# Substitutions in a nanobody against a Brevundimonas DUF6968 family protein

The target is a DUF6968 family protein from Brevundimonas: MSPPQIIASLSLDAVRADGEKIVIALAIGAPSISERHQTWACTLTLHPLLTKPQEVAGADSVQALSLTLRAARGILEDFTEKGGKLLLDAEAFPVDVWLGPRL

The starting nanobody, numbered sequentially: QVQLQESGGGLVQPGGSLRLSCAASGRTSSNFYLSWFRQAPGKEREFVAVARLLVPGTFYADSVQGRFTVSRDDAKNTVYLQMNSLKPEDTAVYYCAISLFDSRDGEYAYWGQGTQVTVSS

Predicted structure:
Amino acid sequence: MSPPQIIASLSLDAVRADGEKIVIALAIGAPSISERHQTWACTLTLHPLLTKPQEVAGADSVQALSLTLRAARGILEDFTEKGGKLLLDAEAFPVDVWLGPRL
Amino acid sequence: QVQLQESGGGLVQPGGSLRLSCAASGRTSSNFYLSWFRQAPGKEREFVAVARLLVPGTFYADSVQGRFTVSRDDAKNTVYLQMNSLKPEDTAVYYCAISLFDSRDGEYAYWGQGTQVTVSS
């Protein structure tokens, strides 16, 4: 199987609660039919917050993409709730502007 | 954050039935999947079933396929695990989890405290 085509990506500077500086790499693959989920899915990469790429299923390609953005948002929100900091161009990253509000 | 309350466990004879409940309360961004796992003494936690909450679909481990059924009561914000034809090997602590992904490893999941199911004569 060919790897999914990346259709969106973003790198964020981040600081963990313990002060460790990391770079978070977000990538979203094009929606496609997933044999595993038997419906549309996008692949989400969010290294290193996810240990491996994950599929996010939706009822159609639009919902799969929408839910994938919301999954990324949820993980980044968890990171900040646990004391992490997210930066874009040395300023606080406005998660809701890029990835949408909470469901 | 989210709180999960499992209930419905107990002692049952082989061939019997139990219905486990998992009630979710609070707010979470991890509300895409609800899973049931179990852990028997001396064994690793194993997947039982998963239901997608925003997209239809329910999947079962081979060992419980045809005997266990997941269902939902949206009015009560509760998911159920109906366990029929119970066997001694089903004895375990059963956990529910809410997660972002259909992941058997529980990444980005919130776990309940567990409820004991014992199947013995």
């Amino acid at each position: 199987m060919s790897p999914p085509q990346i259709i969106a990506s973003l790198s964020l500077d981040a600081v963990r609660a313990d002060g460790e500086k990391i770079v978070i790499a977000l990538a979203i693959g094009a929606p496609s039919i997933s044999e595993r989920h038997q419906t549309w899915a996008c692949t989400l990469t969010l290294h290193p917050l996810l240990t491996k790429p994950q599929e996010v299923a939706g009822a159609d390609s639009v919902q799969a993409l929408s839910l994938t953005l919301r999954a990324a948002r949820g993980i980044l929100e968890d990171f900040t709730e646990k004391g992490g900091k997210l930066l874009l161009d040395a300023e606080a990253f406005p998660v809701d502007v890029w990835l949408g509000p909470r469901l | 954050q989210v709180q999960l309350q499992e209930s419905g466990g107990g002692l049952v004879q082989p061939g019997g039935s139990l219905r486990l409940s998992c009630a979710a309360s609070g707010r979470t961004s991890s509300n895409f999947y609800l899973s049931w796992f179990r852990q028997a003494p001396g064994k690793e936690r194993e997947f039982v079933a998963v239901a997608r909450l925003l997209v239809p679909g329910t999947f079962y481990a081979d060992s419980v396929q045809g005997r266990f059924t997941v269902s939902r009561d949206d009015a009560k914000n509760t998911v159920y695990l109906q366990m029929n034809s119970l066997k001694p090997e089903d004895t375990a602590v059963y956990y529910c989890a809410i997660s972002l992904f259909d992941s058997r490893d529980g990444e980005y999941a919130y776990w309940g405290q567990g409820t004991q199911v014992t199947v013995s004569s």

All structures here are computed, so every binding effect is a prediction rather than a measurement.

## Tyr33Phe

Following Tyr33Phe, the nanobody is predicted to bind less tightly. Tyr33 in CDR1 only grazes target His37 and Ala57, yet removing its hydroxyl leaves no reliable pose. Such light contacts don't explain the loss.

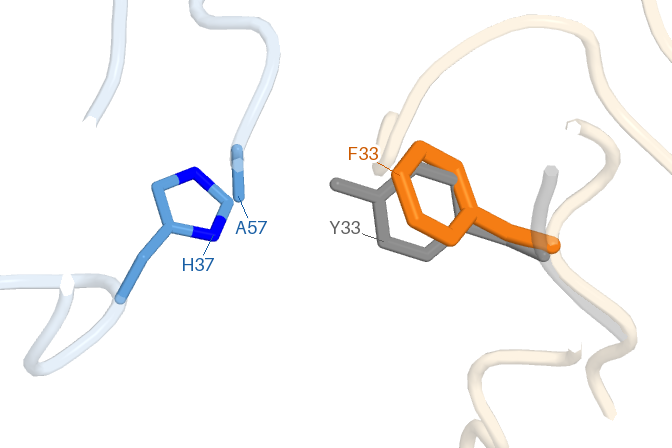
Tyr33Phe overlaid on the earlier pose near His37 and Ala57, with the old side chain gray, the new one orange and target residues blue. In every panel, a dashed line is a polar contact in that particular model; the text counts only contacts that most of the models share.

## Tyr108Met

With Tyr108Met in place, predicted binding stays about level. Tyr108 in CDR3 hydrogen-bonds to the backbone of target Leu49 and rests against Leu49, Leu50 and Ile75. Methionine keeps only Leu50, though new salt bridges elsewhere may compensate. The starting design remains the current lead.

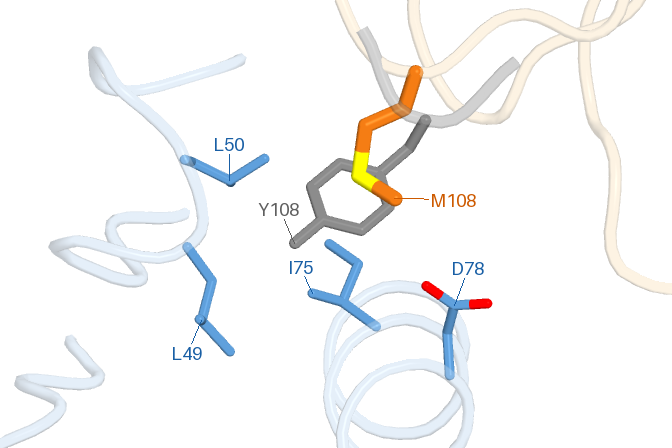
Tyr108Met beside target Leu49, Leu50, Ile75 and Asp78.

## Arg27Tyr/Leu54Trp/Leu100Ile

The computed verdict on Arg27Tyr/Leu54Trp/Leu100Ile is a loss. Originally, Arg27 (CDR1) lies against target Arg102, Leu54 (CDR2) against Leu67, and Leu100 (CDR3) against Ala71 and Ile75. The variant has no dependable pose, and no single substitution can be blamed.

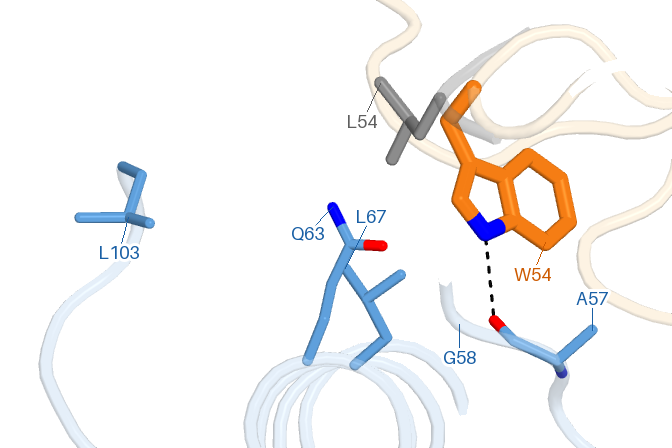
Leu54Trp near target Gln63, Leu67 and Leu103.

## Arg27Thr/Tyr33Phe/Phe101Tyr

If Arg27Thr/Tyr33Phe/Phe101Tyr goes ahead, the current lead is expected to remain the better binder. Phe101 in CDR3 sits among target Leu44, Leu50, Gln54, Val56, Ala71 and Ile75. A hydroxyl may suit this mostly greasy site poorly, but the pose is uncertain and Tyr33Phe is already unfavorable alone.

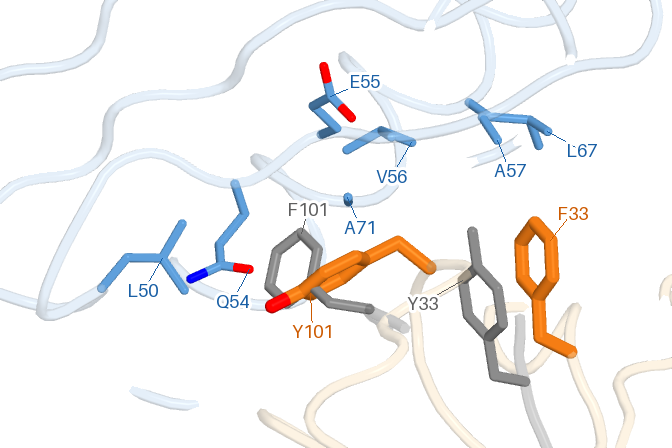
Phe101Tyr and Tyr33Phe around target Leu50, Gln54, Val56 and Ala57.

## Ser29Asp/Leu54Tyr/Leu100Ala

If you make Ser29Asp/Leu54Tyr/Leu100Ala, predicted binding goes up, and this becomes the current lead. Ser29 in CDR1 has no steady contact, whereas aspartate forms a salt bridge with target Arg73, hydrogen-bonds through its backbone to Arg70, and engages the backbone of Leu103. Tyr54 retains target Leu67, while Ala100 keeps Ala71 but loses Ile75. Binder Arg27 also pairs with target Glu81.

An acid beside two arginines is a plausible source of the gain, though the three substitutions aren't separated.

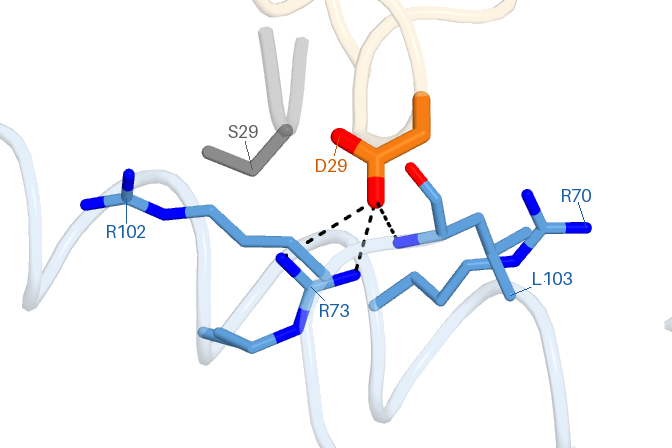
Ser29Asp near target Arg70, Arg73 and Leu103, with the old binder overlaid on the new pose.

## Asn31Leu/Tyr54Ile

Following Asn31Leu/Tyr54Ile, the nanobody should bind more tightly in the model, so both carry forward. Neither residue at CDR1 position 31 holds a steady contact, and isoleucine meets target Leu67 as tyrosine does. The contacts leave this gain unexplained.

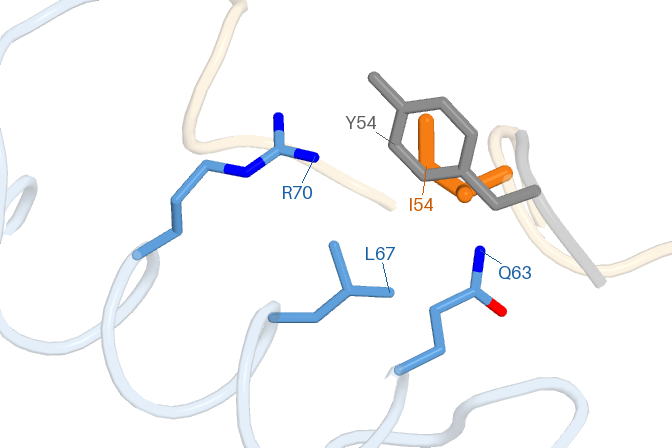
Tyr54Ile beside target Gln63, Leu67 and Arg70.

## Asp29Tyr/Arg52Tyr

With Asp29Tyr/Arg52Tyr in place, predicted binding falls sharply. The substitutions remove the acid paired with target Arg73 and the CDR2 arginine that hydrogen-bonds to the backbone of target His37. No credible pose emerges, and lost charge or added ring bulk could be responsible.

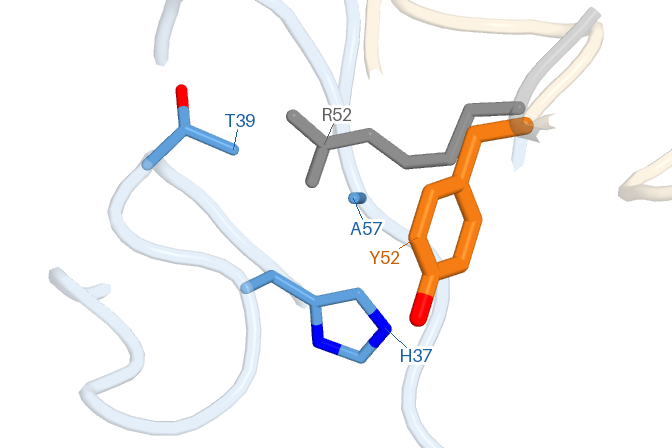
Arg52Tyr overlaid on the earlier pose near target His37, Thr39 and Ala57.

## Arg52Ser

Arg52Ser comes out as a predicted gain and joins the current lead. Serine gives up the bond to target His37 and makes no steady contact itself. Binder Asp102, however, settles against His37, and binder Tyr108 gains hydrogen bonds to target Thr51. A smaller residue here perhaps lets CDR3 seat better.

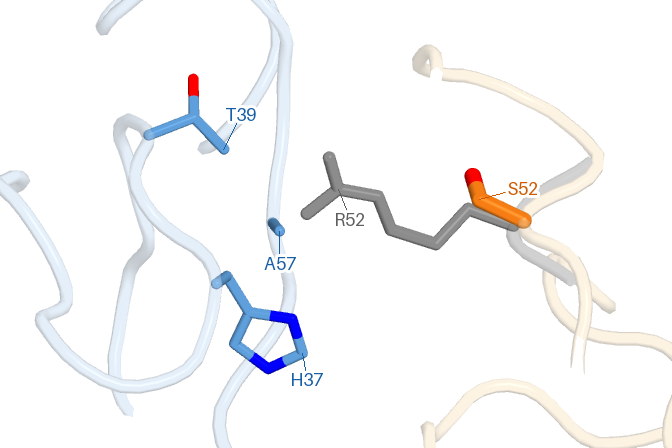
Arg52Ser near target His37, Thr39 and Ala57.

## Asp29Asn/Tyr108Leu

If Asp29Asn/Tyr108Leu goes ahead, the current lead is predicted to bind better than the variant. Asn29 still reaches target Arg70 and Leu103 but, being neutral, loses the Arg73 salt bridge. Leu108 touches target Leu50 and Ile75 but lacks tyrosine's bonds to Thr51. Either polar loss could matter.

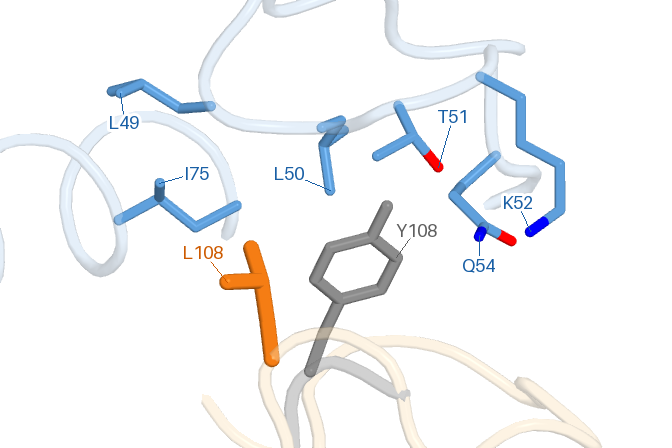
Tyr108Leu among target Leu50, Thr51, Gln54 and Ile75.

## Phe32Pro/Asp102Tyr

If you make Phe32Pro/Asp102Tyr, modeled binding goes down steeply. Phe32 in CDR1 covers target Val56, Leu67, Arg70 and Ala71, while proline only brushes Leu67. Tyr102 leans on target Arg36 without aspartate's salt bridge or backbone hydrogen bond. The pose shifts, also breaking the salt bridges of binder Arg27 and Asp29.

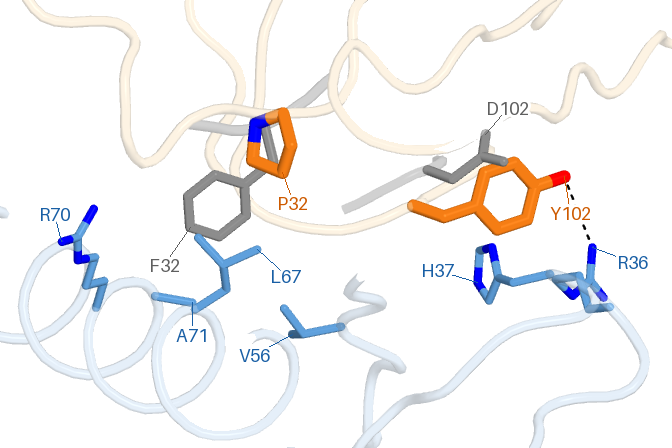
Asp102Tyr and Phe32Pro with target Arg36, His37, Val56 and Leu67.

## Ile54Val

Following Ile54Val, the nanobody is expected to bind about as tightly as the current lead, which keeps isoleucine. Valine is one carbon shorter but still reaches target Leu67, suggesting that a modest hydrophobic group suffices.

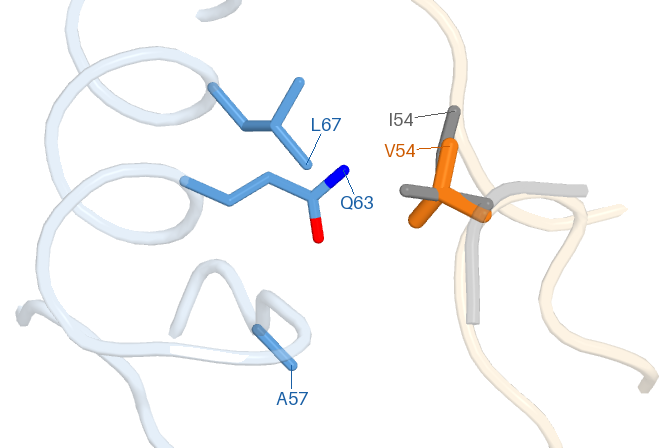
Ile54Val beside target Ala57, Gln63 and Leu67.

## Tyr33Phe/Phe101Tyr

With Tyr33Phe/Phe101Tyr in place, computed binding drops heavily. In the current lead, Tyr33 hydrogen-bonds to target His37, which phenylalanine's ring cannot do. Tyr101 meanwhile brings a hydroxyl to the site around target Leu44, Leu50 and Ile75. Both could hurt, but there is no trustworthy pose to inspect.

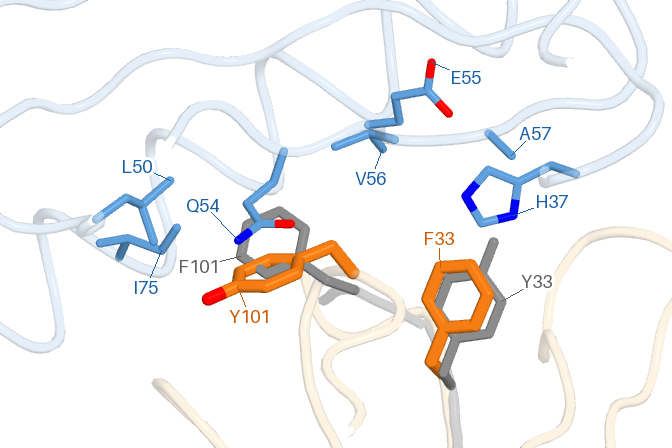
Phe101Tyr and Tyr33Phe near target His37, Leu50, Val56 and Ile75.

## Asp29Phe/Phe32Pro/Ile54Leu

The predicted verdict on Asp29Phe/Phe32Pro/Ile54Leu is a large loss. Phe29 touches target Leu103 but has none of aspartate's polar bonds, and Pro32 holds no steady contact. Leu54 stays on target Leu67 as the pose shifts. The damage probably lies in CDR1, where both a charge and a broad hydrophobic contact disappear.

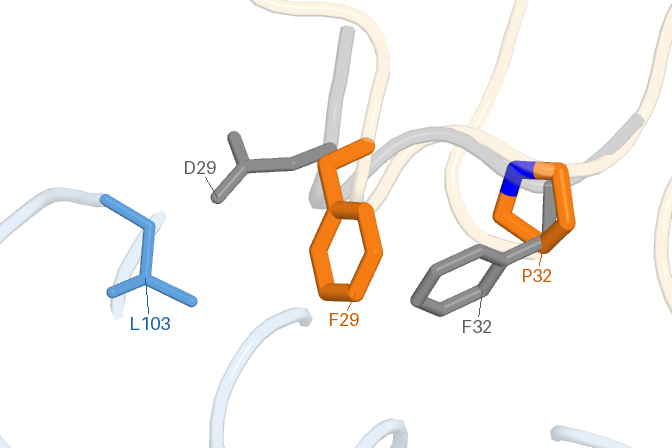
Asp29Phe and Phe32Pro with target Leu103, the old binder overlaid on the new pose.

## Ser30Met/Tyr33Phe

If Ser30Met/Tyr33Phe goes ahead, the current lead is expected to be much the better binder. Ser30 in CDR1 rests on target Arg70, whereas methionine meets Gly74. Phe33 touches target His37 without hydrogen-bonding, and binder Asp29 loses its salt bridge. The result fits a useful Tyr33 hydroxyl, although Met30 may contribute.

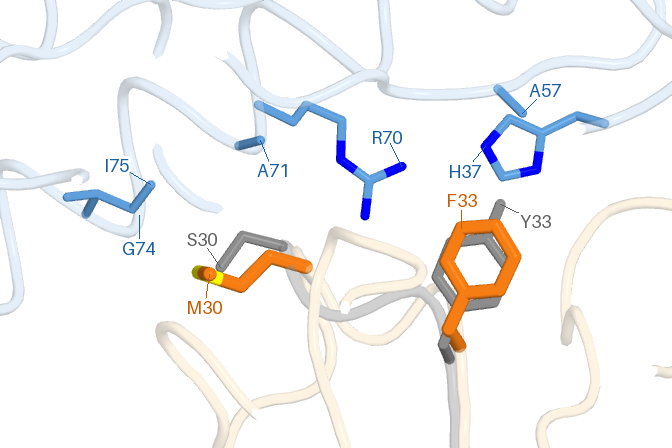
Ser30Met and Tyr33Phe near target His37, Arg70 and Gly74.

## Ser30Pro/Asp102Trp/Tyr108Thr

If you make Ser30Pro/Asp102Trp/Tyr108Thr, predicted binding goes down a long way. Proline constrains CDR1 beside target Arg70, tryptophan removes the charge paired with Arg36, and threonine lacks tyrosine's reach toward Thr51. With no convincing pose, their shares of the loss are unknown.

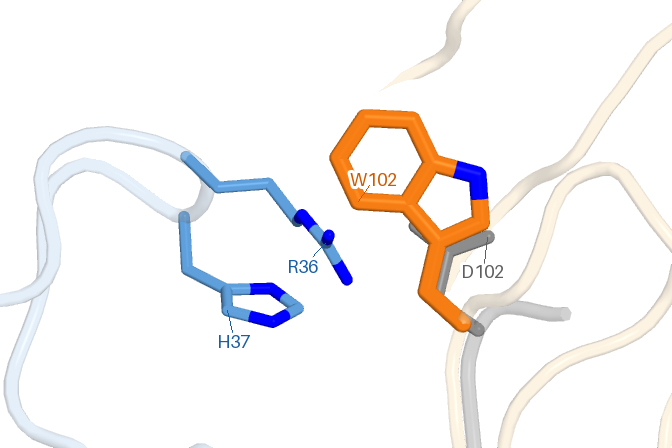
Asp102Trp beside target Arg36 and His37.

## Arg27Ser

Following Arg27Ser, the nanobody is predicted to bind far less tightly. Arg27 forms a salt bridge with target Glu81 and lies along target Arg102, and serine yields no reliable pose. Arginine's charge and length apparently outweigh any repulsion from that positive neighbor.

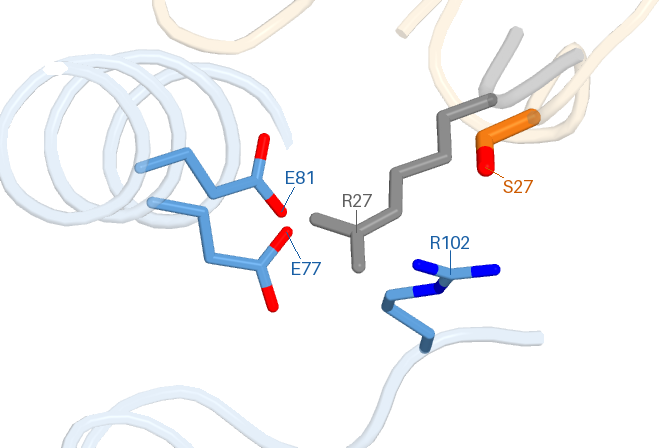
Arg27Ser overlaid on the earlier pose near target Glu77, Glu81 and Arg102.

## Ile54Leu/Tyr108Ser

With Ile54Leu/Tyr108Ser in place, modeled binding falls. Leu54 preserves the contact with target Leu67, but Ser108 only skims target Leu49 and Leu50 and loses the Thr51 bonds. Since methionine is tolerated at 108 in the starting design, lost bulk may matter as well as lost hydrogen bonds.

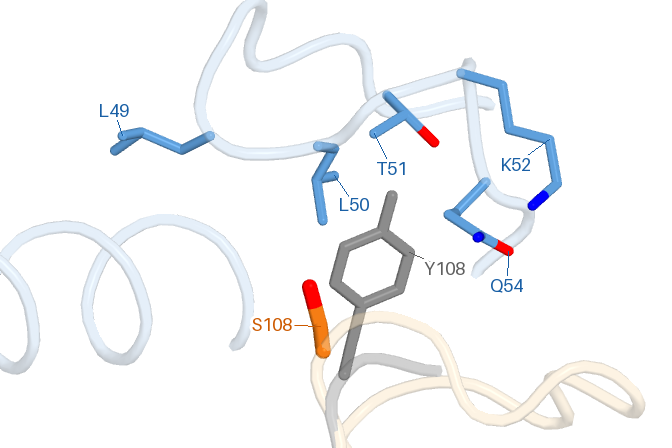
Tyr108Ser near target Leu49, Leu50, Thr51 and Gln54.

## What this target wants from a binder

The best design overall carries Ser29Asp/Asn31Leu/Arg52Ser/Leu54Ile/Leu100Ala: QVQLQESGGGLVQPGGSLRLSCAASGRTDSLFYLSWFRQAPGKEREFVAVASLIVPGTFYADSVQGRFTVSRDDAKNTVYLQMNSLKPEDTAVYYCAISAFDSRDGEYAYWGQGTQVTVSS

It is predicted to bind far better than the start, with moderate confidence in the modeled interface.

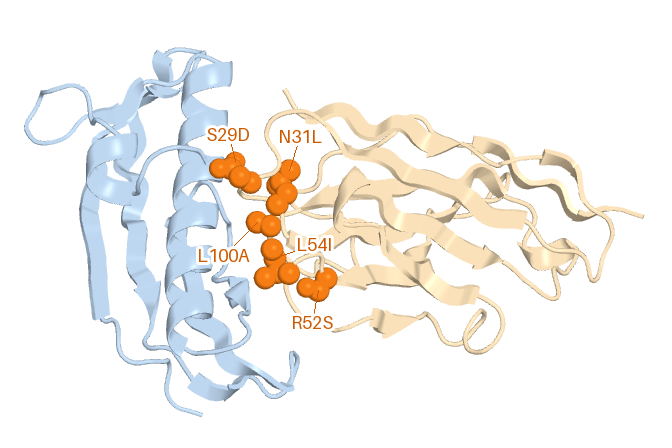
The final complex, with the target pale blue, the binder pale orange and side chains differing from the start as orange spheres.

The predictions favor a hydrophobic center. Binder Phe32 covers target Val56, Leu67 and Ala71, and binder Phe101 meets Leu44, Leu50, Val56 and Ile75. Isoleucine or valine at binder position 54 suits target Leu67, and alanine at 100 is enough to touch Ala71.

Around that center, they favor complementary charges: binder Arg27 for target Glu81, Asp29 for Arg73, and Asp102 for Arg36. They also favor binder Tyr33 hydrogen-bonding to target His37, a large residue such as Tyr108 beside target Leu50 and Thr51, and small serines at binder positions 30 and 52.

The clearest substitutions to avoid are Arg27Ser and Tyr33Phe, each unfavorable alone. Prolines at binder positions 30 or 32, a hydroxyl on Phe101, and removal of either interface aspartate also accompany weaker predicted binding, but that evidence comes only from combined substitutions.